# Side-chain swaps at an antibody interface with a Flavobacteriales plasmid stabilization protein

The starting design is an antibody Fv that sits across the helices and an N-terminal strand of its target, a plasmid stabilization system protein from Flavobacteriales.

Target: MIYNLIIRDKAVFEIEDAFEFYESKTKGLGSRFLKIVHLYLYKIRKNPGYFPLKKDKIREAYIRKFPFIILYEIFNNTIVVYAVFHTSRDPQKK

Starting design: VH: QITLKESGPTLVKPTQTLTLTCTFSGFSLSTDGQRVSWIRQPPGKALEWLASIFSSKSKSYNPSLKSRLTVTKDTSKNQVVLTMTNMDPVDTATYYCARIENFNLSYWGQGTLVTVSS VL: DIQMTQSPSSLSTSVGDRVTITCRASQDIYFWLAWYQQKPGKAPKLLIYDAVNFESGVASRFSGSGSGTDFTFTISSLQPEDVATYFCQQRYIFLPTFGQGTKLEIK

Predicted structure:
Amino acid sequence: MIYNLIIRDKAVFEIEDAFEFYESKTKGLGSRFLKIVHLYLYKIRKNPGYFPLKKDKIREAYIRKFPFIILYEIFNNTIVVYAVFHTSRDPQKK
Amino acid sequence: QITLKESGPTLVKPTQTLTLTCTFSGFSLSTDGQRVSWIRQPPGKALEWLASIFSSKSKSYNPSLKSRLTVTKDTSKNQVVLTMTNMDPVDTATYYCARIENFNLSYWGQGTLVTVSS
Amino acid sequence: DIQMTQSPSSLSTSVGDRVTITCRASQDIYFWLAWYQQKPGKAPKLLIYDAVNFESGVASRFSGSGSGTDFTFTISSLQPEDVATYFCQQRYIFLPTFGQGTKLEIK
Repeated sequence: MIYNLIIRDKAVFEIEDAFEFYESKTKGLGSRFLKIVHLYLYKIRKNPGYFPLKKDKIREAYIRKFPFIILYEIFNNTIVVYAVFHTSRDPQKK
Repeated sequence: QITLKESGPTLVKPTQTLTLTCTFSGFSLSTDGQRVSWIRQPPGKALEWLASIFSSKSKSYNPSLKSRLTVTKDTSKNQVVLTMTNMDPVDTATYYCARIENFNLSYWGQGTLVTVSS
Repeated sequence: DIQMTQSPSSLSTSVGDRVTITCRASQDIYFWLAWYQQKPGKAPKLLIYDAVNFESGVASRFSGSGSGTDFTFTISSLQPEDVATYFCQQRYIFLPTFGQGTKLEIK
């Protein structure tokens, strides 16, 4: 089954902010972060049920090399990525 | 409905600076944190990305043109502005602004042809 | 830079025919590829994103497939209104690059 992957604007901003942060620290570090984010989004699209449920139907994918979490939900043939945020932030239910 | 419109001069002389403005409807630059790109297309040729702006502090430029390009936001006017210095006849192209949504260029302006000629 | 190479550069065929256009990326871009339609004198229009997903309002005769480095765009039965240039775009990184385009004409 091929899923439609939609990344909400909040998640896009969070990815871009993290990219800018890491790239400002070390040239190329932002690019490495982005490659890993793309890899996890690819994994989620291929097997959306792989990562554990956090609450209700919302799932968490923990990015091992960077302290970030991808929040997403599965709707029939569509996957919606709600957020990509740093593990040290105060999480809020959304 | 989201719409974008490019405006600016259609004729520019070599060495002059081009300033193009992209005006948005259907969303606000002040509340939505928008991602906008400028792309050009020389007549009969491929599209070439020029610059993107995500926030007032987050910008990226085509490395081959970086020294000539500046992109800024004017949130009070709901506009994004591109400036390109030292224009040359090879810069003759249709210039587009487009909104980045979900990493895609989902909404494009109609484009404005800029001719660089003596 | 991720280079996108399209094939063919132009194509002339008949109404009702199946059309196939290919795009190759110079490195693995997973599924981060989009297909656009550009009619003469008009801005590009997004048709397919993430290699296979339809943008809203796109006719079912259009489809995309592929992943990694090799991608295909198909029109199952060519219609007169499909005369346009079609091109791919990678969005794997913030520095997008475009294929050179395939000009589609009707005999």

Binder residues carry H: (heavy chain) or L: (light chain), target residues have no prefix, and numbering is sequential along each chain. All structures and outcomes here are computed rather than measured, so real binding may differ.

L:Y30, L:F31 and L:W32 of CDR-L1 cover the helical face from H38 to R45. In CDR-L3, L:Y92 meets K35 and H38, while L:F94 lies against E16, F19 and L34. In CDR-H3, H:N102 hydrogen-bonds to the I7 backbone and H:F103 rests on I7 and V12. H:R35 forms salt bridges with D9 and E16.

## H:F54L/L:F31Y

The H:F54L/L:F31Y variant is a poorer predicted binder than the start. Originally, H:F54 in CDR-H2 grazes E16, and L:F31 lies against Y42 and R45. The variant cannot be placed reliably, so contacts do not explain the loss, and neither swap can be singled out.

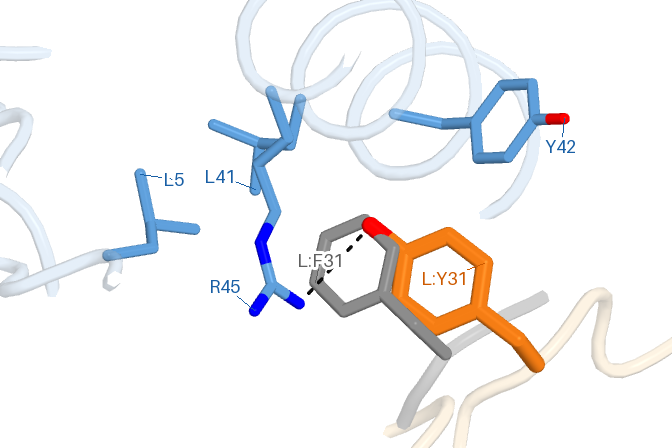
L:F31Y beside L5, L41, Y42 and R45, with the old side chain gray, the new one orange and target residues blue. Throughout, dashed lines are the polar contacts of just the one model drawn; the text follows the consensus of the predictions, so the two can differ.

## H:G33I/L:D50V

H:G33I/L:D50V leaves predicted binding about unchanged and is not kept. The CDR-H1 isoleucine reaches F13, and in CDR-L2 a backbone hydrogen bond to R45 replaces faint contact with L5 and R45. Losing the H:N102 contact with I6 and the L:Y49 hydrogen bond to N4 may offset these additions.

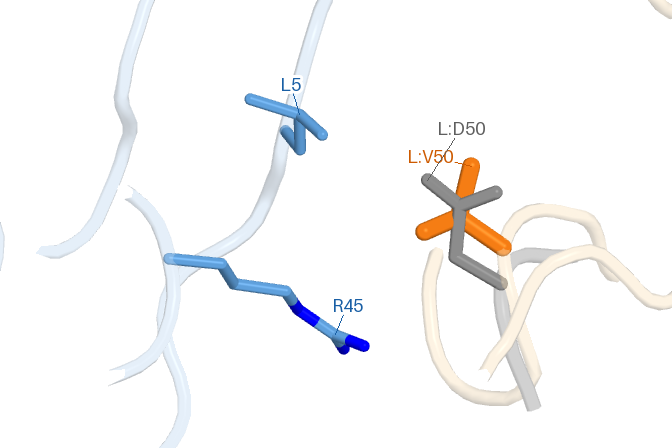
L:D50V with target residues L5 and R45.

## L:W32I/L:N53I

L:W32I/L:N53I is computed to be unfavorable. The tryptophan touches L5, H38 and L41 and hydrogen-bonds to H38, whereas L:N53 in CDR-L2 only skims Y3, N4 and R45. Removing the large ring is a plausible cause, but the swaps come together and the variant's pose is uncertain.

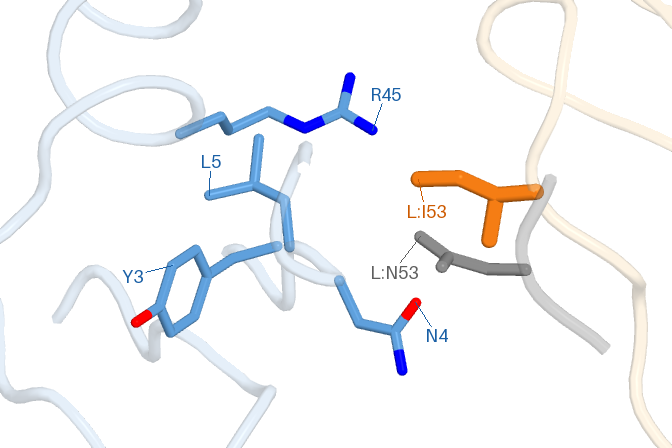
L:N53I near Y3, N4, L5 and R45.

## L:W32Y

With L:W32Y alone, predicted binding is weaker, so the start remains the best design so far. Tyrosine still touches and hydrogen-bonds to H38 but gives up L5 and L41, and L:Y30 loses L39. The broader indole probably spans this hydrophobic patch better.

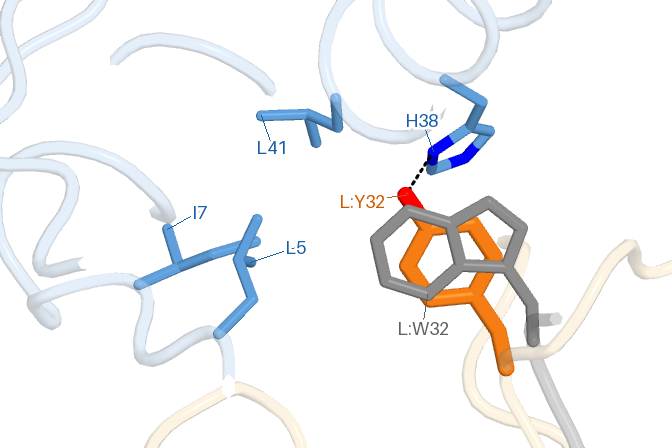
L:W32Y among L5, I7, H38 and L41.

## H:I100S/L:Y92F

H:I100S/L:Y92F brings a predicted gain and becomes the best design so far. Neither residue at H:100 in CDR-H3 has a lasting target contact. L:F92 stays against H38, without the earlier backbone hydrogen bond or K35 contact. The pose shifts: H:D32 forms a salt bridge with R8 while nearing the like-charged D9, H:F54 meets D9, and L:Y49 loses its bond to N4. The new seating may explain the gain, which cannot be assigned to either swap.

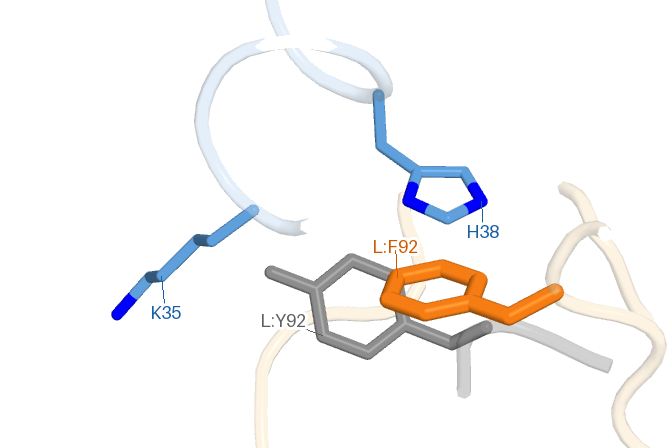
L:Y92F beside K35 and H38.

## L:I93L

L:I93L is predicted to destabilize the complex. This CDR-L3 isoleucine nestles among I7, V12, I15 and H38, whereas leucine retains only I15. Since the side chains are equal in size, their branching probably decides the fit.

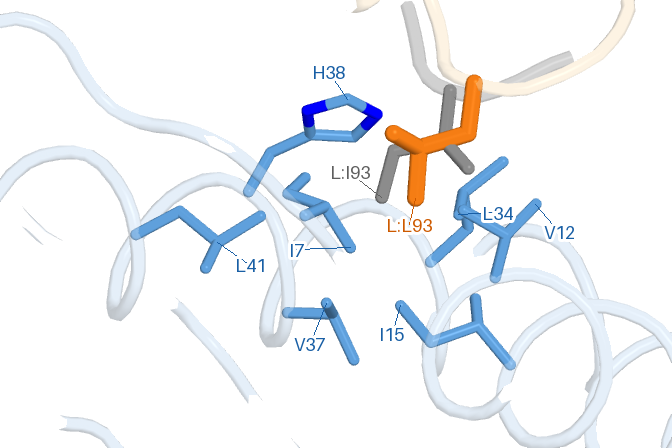
L:I93L with surrounding residues including I7, V12, I15 and H38.

## L:Y30R

L:Y30R causes a large predicted loss. Tyrosine lies across H38, L39 and Y42, but arginine holds only Y42, and L:I93 also loses I7. A flexible, charged chain seems a poor substitute for a flat ring on this helix face.

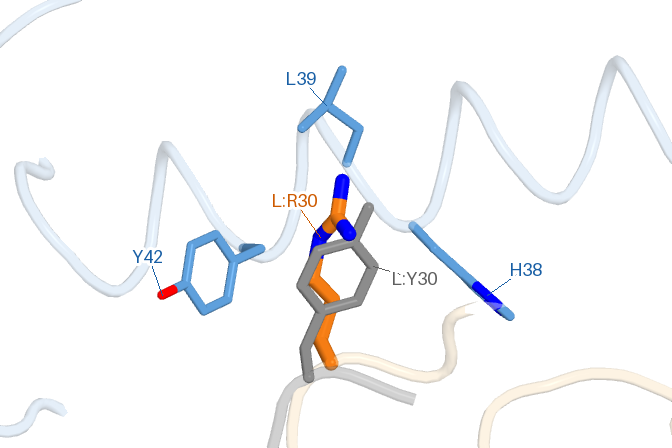
L:Y30R against H38, L39 and Y42.

## H:S55T/L:F92P

H:S55T/L:F92P yields a poorer predicted binder. In CDR-H2, threonine keeps the hydrogen bond to D9 and adds another through its backbone, while H:D32 settles against R8. Proline, however, scarcely reaches H38. The lost ring or a constrained CDR-L3 may outweigh the additions, though neither swap is tested alone.

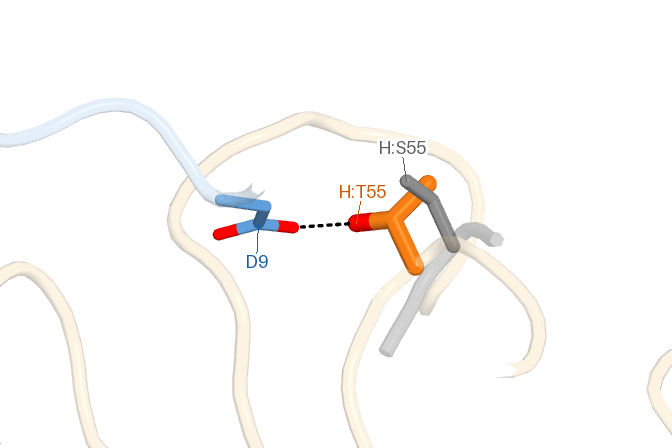
H:S55T next to D9.

## H:D32Y/L:W32G

For H:D32Y/L:W32G, predicted binding is much weaker. In CDR-H1, tyrosine trades the R8 salt bridge for a hydrogen bond and packing. Glycine abandons the tryptophan's contacts with H38 and L41, although L:F31 picks up I2. Both the missing charge pair and the uncovered patch could contribute.

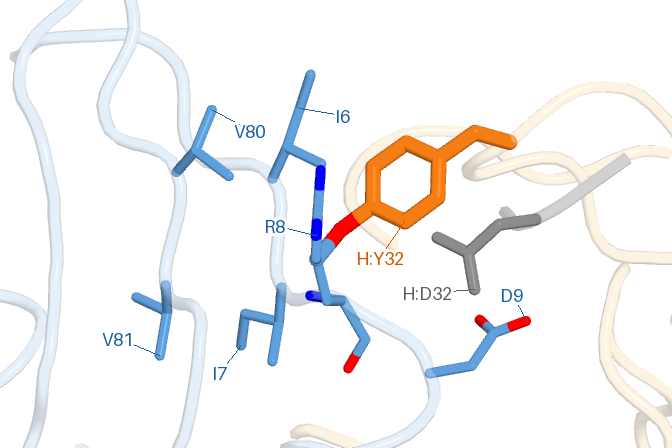
H:D32Y with nearby residues including I6, I7, R8 and D9.

## H:D32F/L:D50N

H:D32F/L:D50N gives a predicted loss. Phenylalanine leaves R8 for K10 and F13, while L:N50 exchanges the R45 salt bridge for backbone-mediated hydrogen bonds with L5 and R45. The pose moves, bringing H:R35 and H:F54 to E16, separating H:F54 and H:S55 from D9, and putting H:S56 on F13 in place of H:S58. These contacts apparently fail to repay the broken bridges.

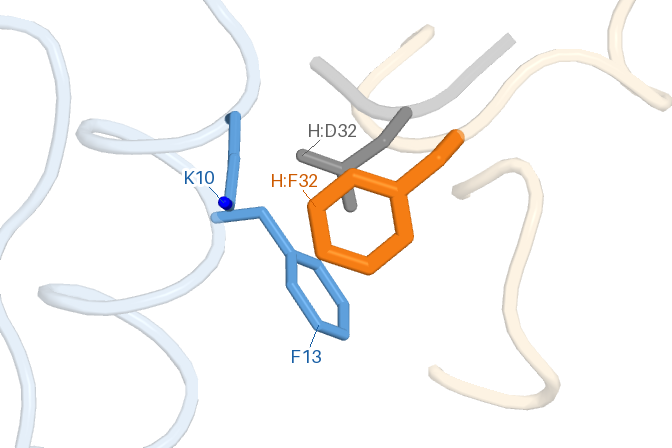
H:D32F near K10 and F13, with the old binder laid onto the new pose.

## H:S58R/L:V52T

H:S58R/L:V52T is predicted to stabilize the complex, and both swaps are carried forward. In CDR-H2, arginine keeps serine's contact with F13 and adds salt bridges to E16 and D17. L:52 in CDR-L2 makes no persistent contact before or after. Elsewhere, H:F54 leaves D9 and L:D50 loses its bridge to R45. Matching the acidic helix with a long cation is the likeliest explanation, although this pair does not isolate it.

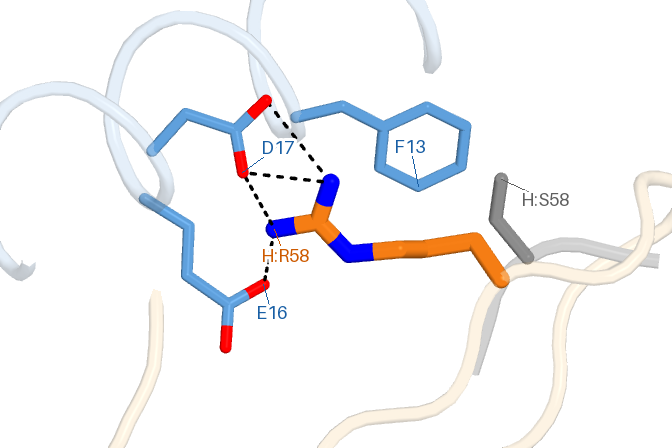
H:S58R alongside F13, E16 and D17.

## H:N102L

H:N102L is computed to be strongly unfavorable against the new best design so far. Asparagine hydrogen-bonds to the backbone of L5 and I7, whereas leucine preserves only the contact with I6. L:W32 also exchanges Y42 for L5. The strand's exposed backbone appears to need a polar partner.

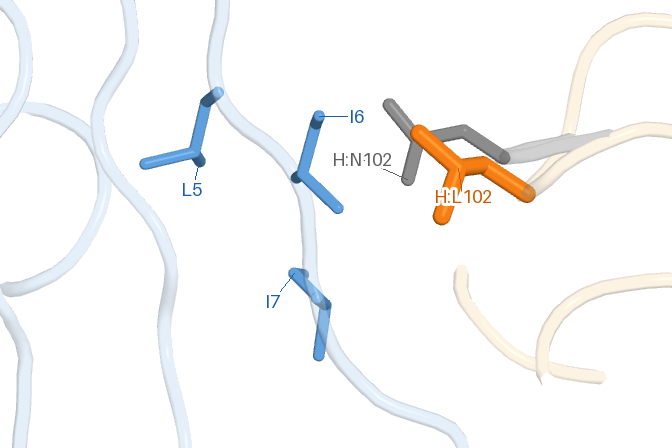
H:N102L beside L5, I6 and I7.

## L:F31Y

L:F31Y on its own makes a better predicted binder and is kept. The ring stays against Y42 and R45 and gains a hydrogen bond to R45, presumably through its hydroxyl, although H:N102 loses its bond to I7. The earlier loss with this swap may therefore reflect the accompanying H:F54L or the different background.

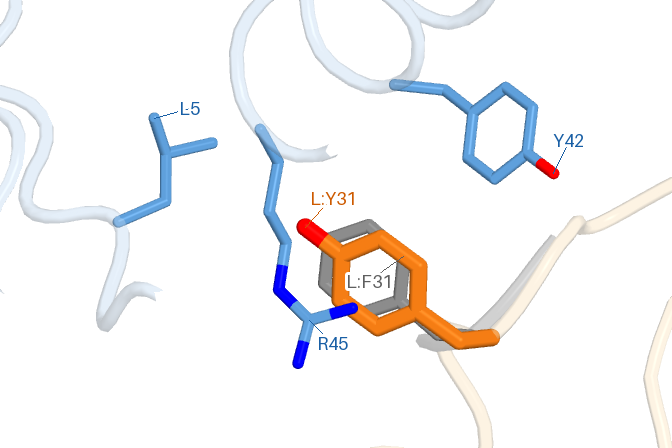
L:F31Y with L5, Y42 and R45.

## H:D32S/H:R58S

H:D32S/H:R58S produces a much poorer predicted binder. H:S32 lets go of R8 and D9, while H:S58 touches F13 without bridging to E16 or D17. H:F54 also loses F13, and H:N102 its bond to L5. The charge pairs seem important, though their separate shares are unknown.

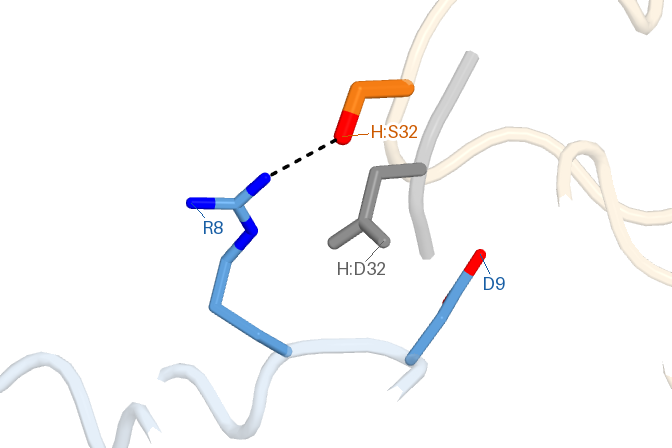
H:D32S near R8 and D9.

## H:F103Y/L:I93F

H:F103Y/L:I93F is predicted to destabilize the complex greatly. H:Y103 loses I7 and merely brushes V12. L:F93 reaches I7 and L41 but gives up V12 and its backbone hydrogen bond to H38. H:D32 and H:N102 lose contacts too, suggesting that the enlarged side chains crowd a shared hydrophobic site.

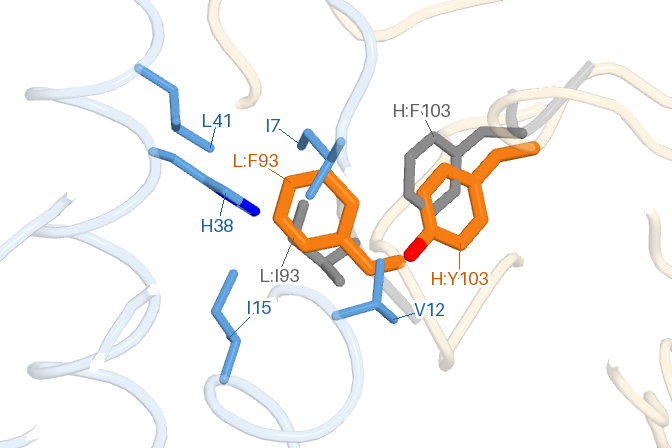
L:I93F and H:F103Y among I7, V12, I15, H38 and L41.

## L:I93Y

L:I93Y leads to a large predicted loss. Tyrosine leaves V12, I15 and H38 for L34. L:F92 takes over the backbone bond to H38 and H:N102 regains I7, but the hydrogen bonds from H:D32 to D9 and L:Y31 to R45 disappear. The bulky, polar-tipped ring probably cannot fit where isoleucine sits.

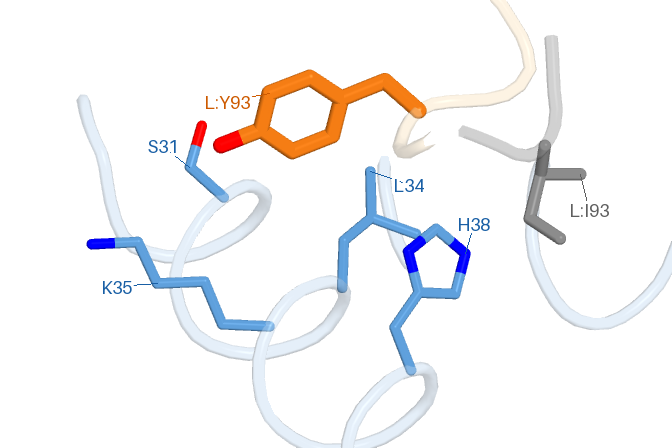
L:I93Y near S31, L34, K35 and H38, with the old binder laid onto the new pose.

## The final design and what the predictions favor

The best design overall carries H:S58R/H:I100S/L:F31Y/L:V52T/L:Y92F. It is a far better predicted binder than the start, and its interface is modelled with confidence.

Final design: VH: QITLKESGPTLVKPTQTLTLTCTFSGFSLSTDGQRVSWIRQPPGKALEWLASIFSSKRKSYNPSLKSRLTVTKDTSKNQVVLTMTNMDPVDTATYYCARSENFNLSYWGQGTLVTVSS VL: DIQMTQSPSSLSTSVGDRVTITCRASQDIYYWLAWYQQKPGKAPKLLIYDATNFESGVASRFSGSGSGTDFTFTISSLQPEDVATYFCQQRFIFLPTFGQGTKLEIK

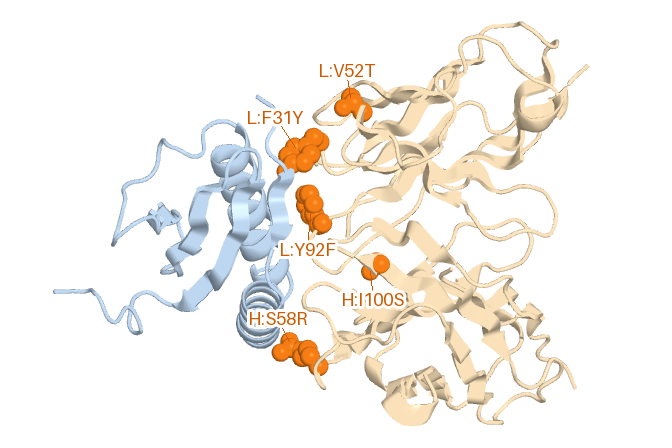
The final complex, with the target pale blue, the binder pale orange and side chains that differ from the start as orange spheres.

Along the helix from H38 to R45, the predictions favor aromatic side chains: tyrosine at L:30 and L:31, tryptophan at L:32 and, on evidence from paired swaps only, phenylalanine at L:92. The site between V12, I15 and H38 prefers isoleucine at L:93, with H:F103 and L:F94 covering neighboring surface.

The polar surface appears to want matched partners: aspartate at H:32 for R8, arginine at H:58 for E16 and D17, and asparagine at H:102 for the strand backbone. H:R35 pairs with D9 but, like L:F94, is never varied.

The predictions argue against shrinking L:W32, putting arginine at L:30, reshaping or enlarging L:I93, making H:102 hydrophobic, or removing the charges at H:32 and H:58 together.